# A nanobody against an actinomycete MIP18 family-like domain

The site on this MIP18 family-like domain-containing protein from Actinomycetes poses a mixed chemical problem. Much of it is loop, where hydrophobic side chains lie beside exposed backbone groups and a glutamate. A binder has to cover the greasy surface while leaving the polar atoms with partners.

Target sequence: MTEEDQNAGTPERAAADGAQAPPQTEQDIKDAADVEEYLRDVIDPELGINVVDLGLVYDIFIDRSDGVKTAVINMTLTSPACPLTDMLEDQASVAVVNNGAADEVEINWVWIPPWGPHMITEEGREQLRALGFAV

Starting nanobody (VHH): QVQLVESGGGLVQPGGSLRLSCAASRSLSDFDVVGWYRQAPGKERESVASHSVGVEPLYADSVKGRFTISRDNAKNTVYLQMNSLKPEDTAVYYCTTLDLRVLRLSWGQGTQVTVSS

This is the structural model for those sequences.
């Protein structure tokens, strides 16, 4: 996915204003990958395309404080004024918790870096073309 | 937000032609994609044609070779030229725009096209 070498850091995809990961174990990294896959069930209602393929998920990590496995997700919208946060939080919680990837979900809405269309993945562009948009 | 107003629909015999127009309330250069959808009674909406600057137009297989999308930026108007019309082209036709910078899809109110034998 990302061009960046993941050992040394990361991160222009990482939210500058988001929650910061505690040290992640090998299992936490695997669990975060499962969370990302389940977030493909979380759908932008305007386009019908999932939030991962629209590039709206900036990073995901696992926090195991207090014996509770929490998936912490830094994600964004096209504008802080967008009214969709509650709906997307509900979809994300269902997608992640009901599939057993975590006990809880924490979504942090982040704005730095600002989202732009270049963040749409090639899979997202394929979905736009399948809907008939010449992109 | 953009307002989109379609015109040019009507009743036509099979084999005939119509040209649909869509007037936009903003410059068409504000949108990454402009296009046309249609919805026949009892069916889901389907894409018919779309166009972006620098990208070849995209057409539904059922209309390729018969329909042509075009635009006139000076008039902020999108067109759909429909030739060799068939009864199965009967539908309400909607103009659409997509602005990727805000992930917004906009729709007109639709214009009825009826092709009857």
């Amino acid at each position: 996915m990302t061009e960046e070498d993941q050992n040394a850091g990361t991160p222009e995809r990482a939210a500058a204003d988001g929650a910061q990961a505690p040290p992640q174990t090998e299992q936490d990294i695997k669990d975060a990958a499962d969370v990302e896959e389940y977030l493909r069930d979380v759908i932008d209602p305007e386009l019908g395309i999932n939030v991962v393929d629209l590039g709206l998920v900036y990073d995901i990590f696992i926090d195991r404080s207090d014996g509770v496995k929490t998936a912490v997700i830094n994600m964004t919208l096209t504008s802080p004024a967008c009214p969709l946060t509650d709906m997307l939080e509900d979809q994300a919680s269902v997608a992640v918790v009901n599939n057993g990837a975590a006990d809880e979900v924490e979504i942090n809405w982040v704005w730095i870096p600002p989202w732009g269309p270049h963040m749409i993945t090639e899979e997202g562009r394929e979905q736009l073309r399948a809907l008939g948009f010449a992109v | 937000q953009v307002q989109l107003v379609e015109s040019g629909g009507g009743l036509v015999q099979p084999g005939g032609s119509l040209r649909l127009s869509c007037a936009a309330s903003r410059s068409l250069s504000d949108f990454d994609v402009v296009g046309w959808y249609r919805q026949a009674p009892g069916k889901e909406r389907e894409s018919v044609a779309s166009h972006s600057v620098g990208v070849e137009p995209l057409y539904a297989d059922s209309v390729k070779g018969r329909f042509t999308i075009s635009r006139d930026n000076a008039k902020n108007t999108v067109y759909l030229q429909m030739n060799s019309l068939k009864p199965e082209d009967t539908a309400v036709y909607y103009c659409t725009t997509l602005d990727l910078r805000v992930l917004r899809l906009s729709w007109g109110q639709g214009t009825q096209v009826t092709v009857s034998s």

All structures here are modelled, and every verdict on binding is a prediction drawn from them, not a measurement. Residues are numbered sequentially along each chain, without an antibody scheme.

In the starting model, binder CDR2 hydrogen-bonds to the backbone of the target's C-terminal tail. Binder Val33, Tyr37, Leu98 and Leu105 surround the tail's Phe133, while CDR3 reaches across to target Leu47, Leu54, Thr78 and Trp115. Each candidate is made from the baseline, the best design so far, and compared with it.

## The CDR3 rim and the target's tail

The first candidate carries p.Val102Leu, at a CDR3 position where valine only grazes target Thr78. The mutation is predicted to be helpful and enters the baseline. Leucine makes the same marginal contact, so the contacts do not explain the gain.

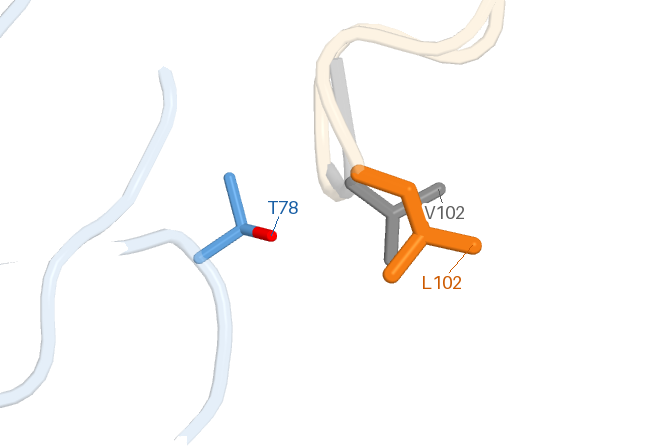
Binder p.Val102Leu beside target Thr78, with the old side chain gray, the new one orange and target residues blue. In every panel, a dashed line is a polar contact in that particular model; a bond that most other predictions lack is treated as absent in the text.

In CDR2, p.Ser52Ile/p.Leu58Val replaces a serine bonded to the backbone of target Ala134 and a leucine resting on target Arg129, Gly132 and Ala134. The pair is predicted to be very harmful. No reliable binding pose emerges. Isoleucine lacks the hydroxyl and valine has less reach than leucine, so either could be responsible.

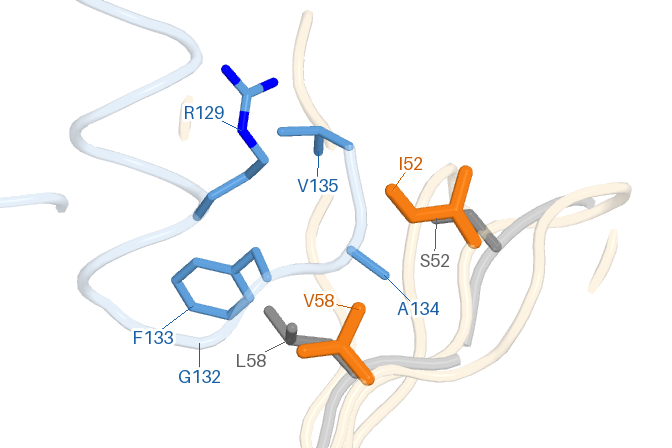
Binder p.Ser52Ile/p.Leu58Val laid onto the earlier pose, with target Arg129 and Gly132 through Val135.

Nearby, p.Ser50Ala alters a CDR2 serine that hydrogen-bonds to the backbone of target Gly132 and Ala134. This is predicted to be strongly harmful, and the model cannot place the binder with confidence. Since only a hydroxyl is removed, its bonds probably help anchor the tail.

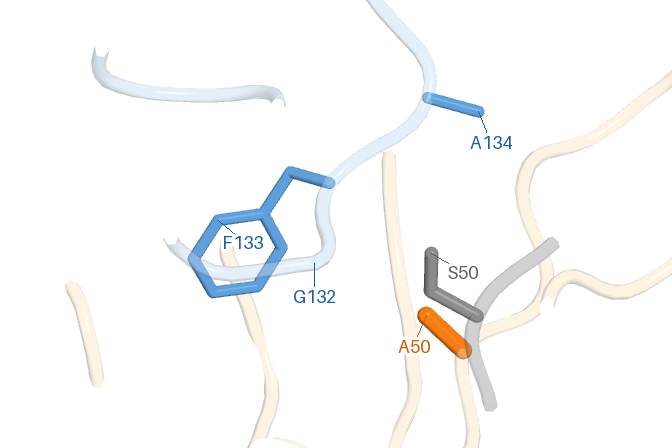
Binder p.Ser50Ala with target Gly132, Phe133 and Ala134.

## CDR3 around target Trp115 and Phe133

Binder Leu103 lies against target Leu47, Leu54, Thr78 and Trp115, and the next candidate carries p.Leu103Ser. The change is predicted to be harmful. Serine instead bonds to target Asp44 and touches Glu46. Binder Leu100 and Arg101 pick up target Trp115, while binder Leu105 loses its backbone bond to target Glu46. The new polar contact apparently cannot repay the lost hydrophobic packing.

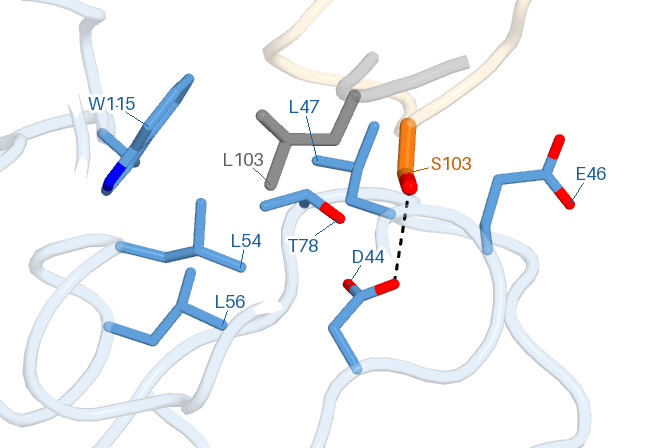
Binder p.Leu103Ser among target Asp44, Glu46, Leu47, Leu54, Thr78 and Trp115.

With p.Leu98Ile/p.Leu103Asn, the same leucine changes along with a CDR3 contact to target Phe133. Together they are predicted to be severely harmful. The pose becomes uncertain. A polar amide on the hydrophobic patch is a plausible cause, but the altered branching at binder position 98 may also matter.

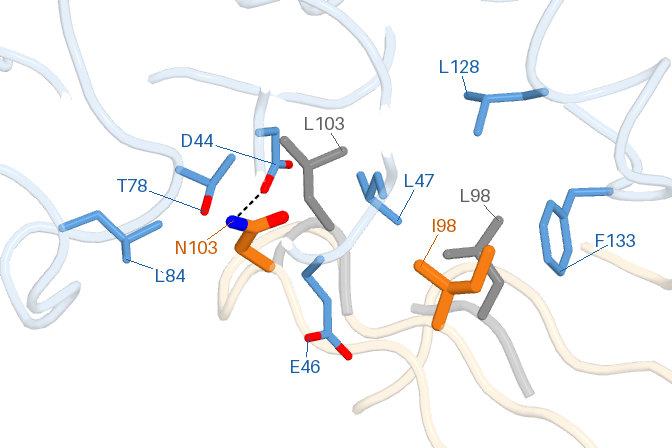
Binder p.Leu98Ile/p.Leu103Asn with target residues including Glu46, Leu47, Thr78 and Phe133.

The single mutation p.Leu98Lys again replaces the binder leucine beside target Phe133. It is predicted to be very harmful. Lysine touches target Gly132 and Phe133, but the pose shifts. Binder Tyr37 loses both target Phe133 and its bond to the Leu131 backbone, and binder Ser50 loses its bond to target Ala134. A charge is probably hard to accommodate next to this enclosed ring.

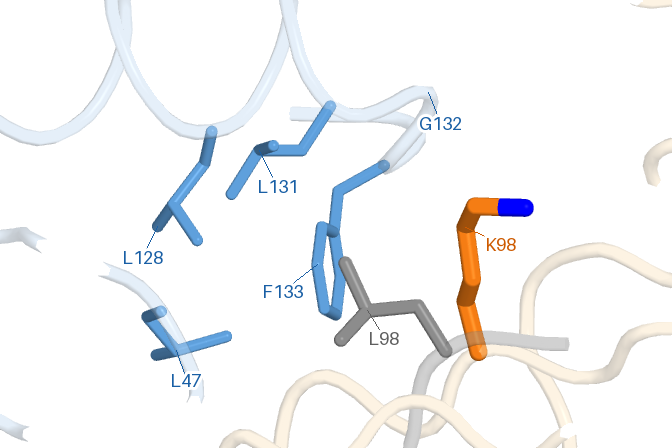
Binder p.Leu98Lys with target Leu47, Leu128, Leu131, Gly132 and Phe133.

Next, p.Val33Leu/p.Leu103Tyr enlarges both the CDR1 valine on target Phe133 and the CDR3 leucine on the target's Trp115 patch. The combination is predicted to be highly harmful. There is no dependable pose to inspect. Crowding at either site could explain this, though neither mutation is tested alone.

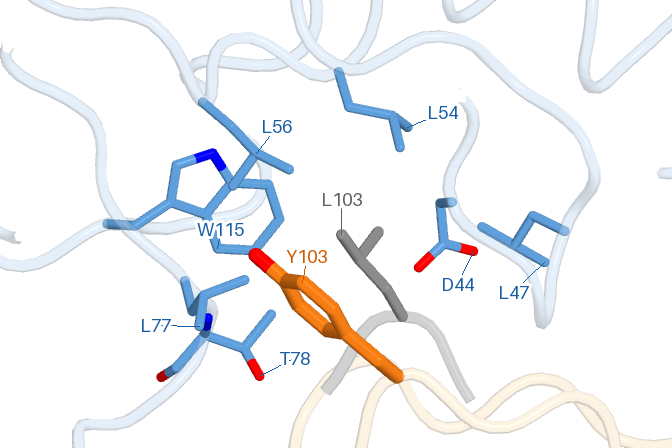
Binder p.Leu103Tyr laid onto the earlier pose, near target Leu47, Leu54, Thr78 and Trp115.

Further along CDR3, p.Leu105Ile changes a residue that touches target Glu46 and Phe133 and bonds to Glu46 through its own backbone. This swap is predicted to be helpful and is carried forward. Isoleucine keeps the bond and the Phe133 contact, and leans on target Leu47 in place of Glu46. Branching closer to the backbone seems to give it a better hydrophobic partner.

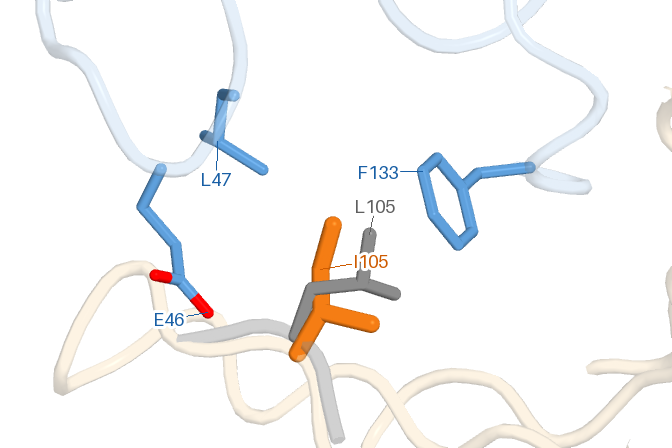
Binder p.Leu105Ile with target Glu46, Leu47 and Phe133.

Binder Leu100, in CDR3, rests on target Pro117, and p.Leu100Phe makes it aromatic. The mutation is predicted to be harmful. The ring reaches target Trp115, Pro117, Ile120, Leu128 and Val135, yet binder Leu103 loses target Trp115 and binder Tyr37 loses target Phe133. Its broader footprint may come at the expense of better-placed neighbours.

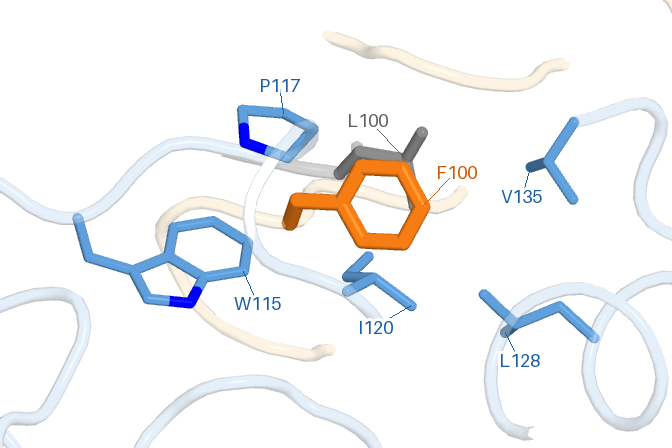
Binder p.Leu100Phe with target Trp115, Pro117, Ile120, Leu128 and Val135.

## The CDR2 flank

The mutation p.Pro57Thr falls on a CDR2 proline with no consistent target contact. It is predicted to be harmless but brings no advantage, so the baseline keeps proline. Threonine also stays clear of the target, which probably explains the tolerance, although binder Ser47 and Ser50 gain contacts with the tail.

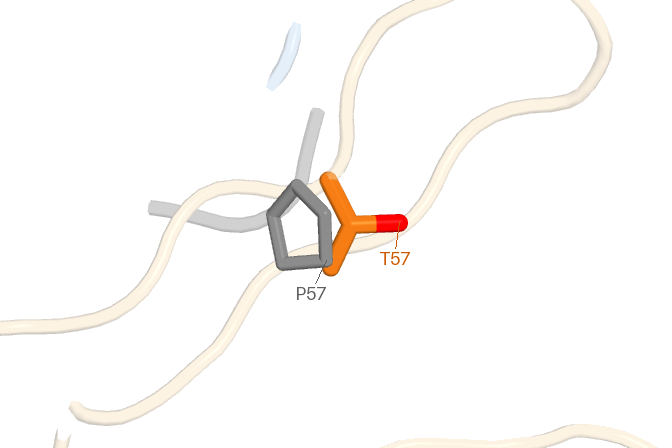
Binder p.Pro57Thr, with no target residue near enough to draw.

In p.Leu58Arg/p.Leu102Val, the CDR2 leucine now lying on target Gly132 and Ala134 changes, and the CDR3 residue skimming target Thr78 reverts. This candidate is predicted to be harmful. Arginine touches target Arg129 and Ala134, and valine remains peripheral. Like charges may repel, but undoing the earlier gain at binder position 102 could be enough.

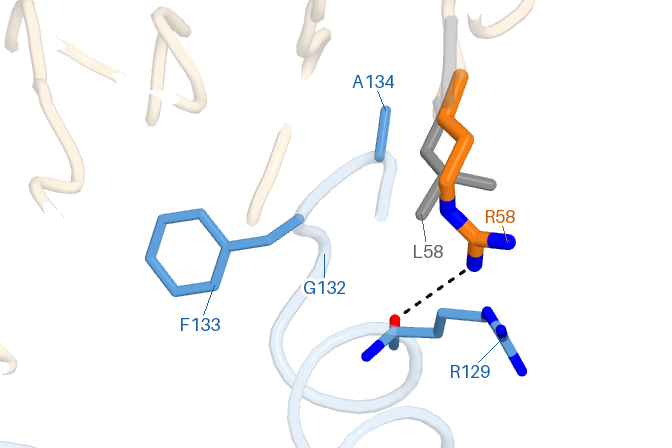
Binder p.Leu58Arg with target Arg129, Gly132, Phe133 and Ala134.

On its own, p.Leu58Asn replaces that same leucine over target Gly132 and Ala134. Asparagine is predicted to be harmful here. It hardly reaches either residue, suggesting that leucine's length and nonpolar surface help cover the tail.

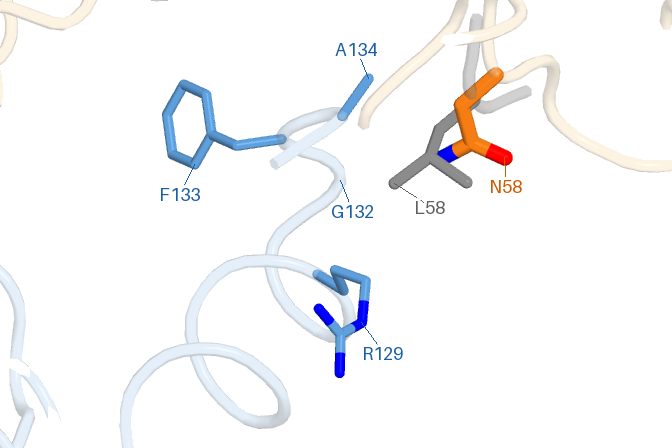
Binder p.Leu58Asn with target Arg129, Gly132, Phe133 and Ala134.

## Around target Ala134 and Glu46

The pair p.Ser52Thr/p.Arg104His alters the CDR2 serine bonded to target Ala134 and a CDR3 arginine that only brushes target Glu46. It is predicted to be helpful, and both mutations join the baseline. Threonine keeps the backbone bond, while histidine lies against Glu46 and hydrogen-bonds to it. Binder Ser50 settles onto target Phe133 and Ala134, binder Phe31 replaces Arg101 on target Pro117, and binder Tyr37 leaves Phe133. The new bond or a firmer CDR2 could each contribute, and the credit cannot be assigned.

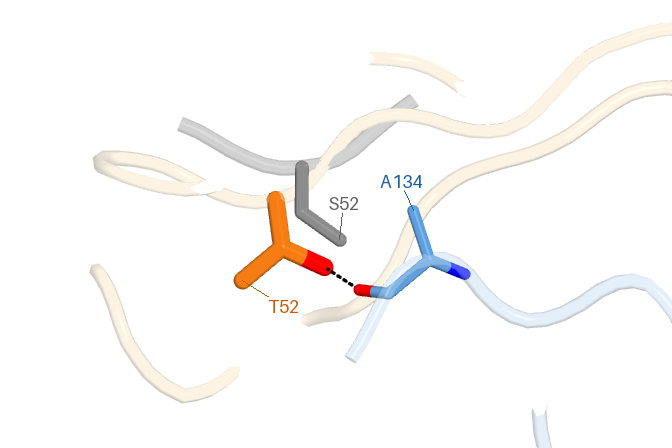
Binder p.Ser52Thr beside target Ala134.

With p.Thr52Ser/p.Ile105Leu, starting residues return where binder threonine bonds to target Ala134 and isoleucine meets target Glu46, Leu47 and Phe133. The double reversion is predicted to be very harmful. Both positions keep their hydrogen bonds, but the Leu47 contact disappears, as does the recent packing by binder Phe31 and Ser50. Side-chain shape thus seems to matter beyond the bonds, though each reversion's share is unknown.

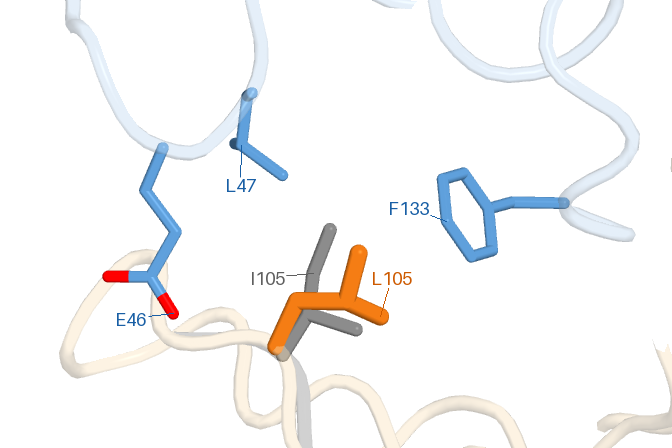
Binder p.Ile105Leu with target Glu46, Leu47 and Phe133.

## The nonpolar contacts at target Phe133 and Trp115

Another candidate, p.Val33Ile/p.His51Ala, changes the CDR1 valine on target Phe133 and a CDR2 histidine that scarcely meets target Ala134. It is predicted to be harmful. Both positions retain their contacts, but binder Leu100 loses a contact it has by now made with target Val135. These small differences offer no clear explanation.

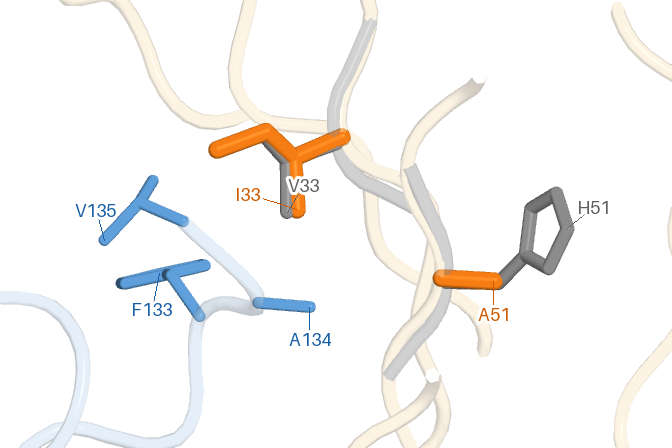
Binder p.Val33Ile/p.His51Ala with target Phe133, Ala134 and Val135.

In CDR3, p.Leu103Met replaces the leucine on target Leu47, Leu54, Thr78 and Trp115. Methionine is predicted to be strongly harmful. It touches the same residues, while binder Leu100 loses target Val135. The contacts hardly account for so large a drop, but a flexible, unbranched chain may fit the patch less snugly.

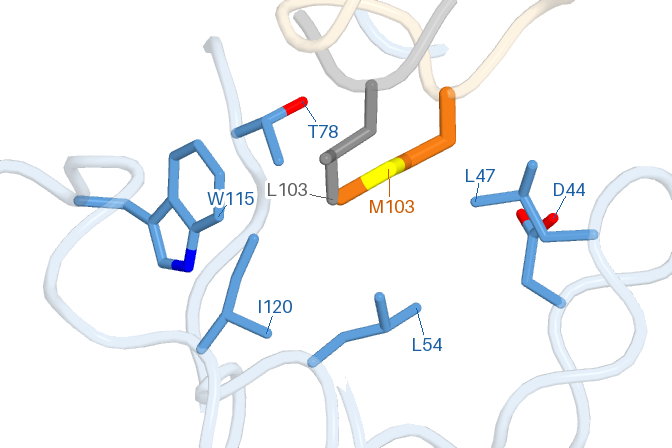
Binder p.Leu103Met with target Asp44, Leu47, Leu54, Thr78, Trp115 and Ile120.

## The whole interface

The best design carries p.Ser52Thr/p.Val102Leu/p.Arg104His/p.Leu105Ile. It is predicted to be far better than the starting nanobody, and its interface is modelled with confidence.

Final sequence: QVQLVESGGGLVQPGGSLRLSCAASRSLSDFDVVGWYRQAPGKERESVASHTVGVEPLYADSVKGRFTISRDNAKNTVYLQMNSLKPEDTAVYYCTTLDLRLLHISWGQGTQVTVSS

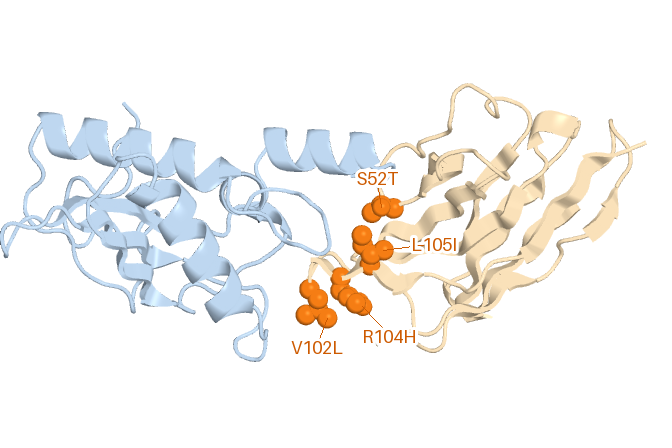
The final complex, with the target pale blue, the binder pale orange and side chains that differ from the start as orange spheres.

The predictions favor a binder that holds the target's tail by both its backbone and its aromatic ring. Small hydroxyl side chains, binder Ser50 and Thr52, bond to the backbone around target Gly132 and Ala134, and framework Tyr37 bonds to that of target Leu131. Aliphatic binder residues Val33, Leu98 and Ile105 enclose target Phe133, with binder Leu58 covering the flank.

Across the site, the models favor leucine specifically at binder position 103, on the target's Trp115 patch, and isoleucine at 105, bridging target Leu47 and Phe133. Leucine is also preferred at binder position 102, whose backbone bonds to target Thr78 in the final model. Binder His104 gives target Glu46 a polar partner, though its benefit is seen only together with Thr52.

The predictions argue against removing the hydroxyl at binder position 50, placing lysine at 98, putting short polar residues at 58 or 103, and enlarging 100 to phenylalanine. On this surface, a close fit that preserves neighbouring contacts appears to be worth more than a larger footprint.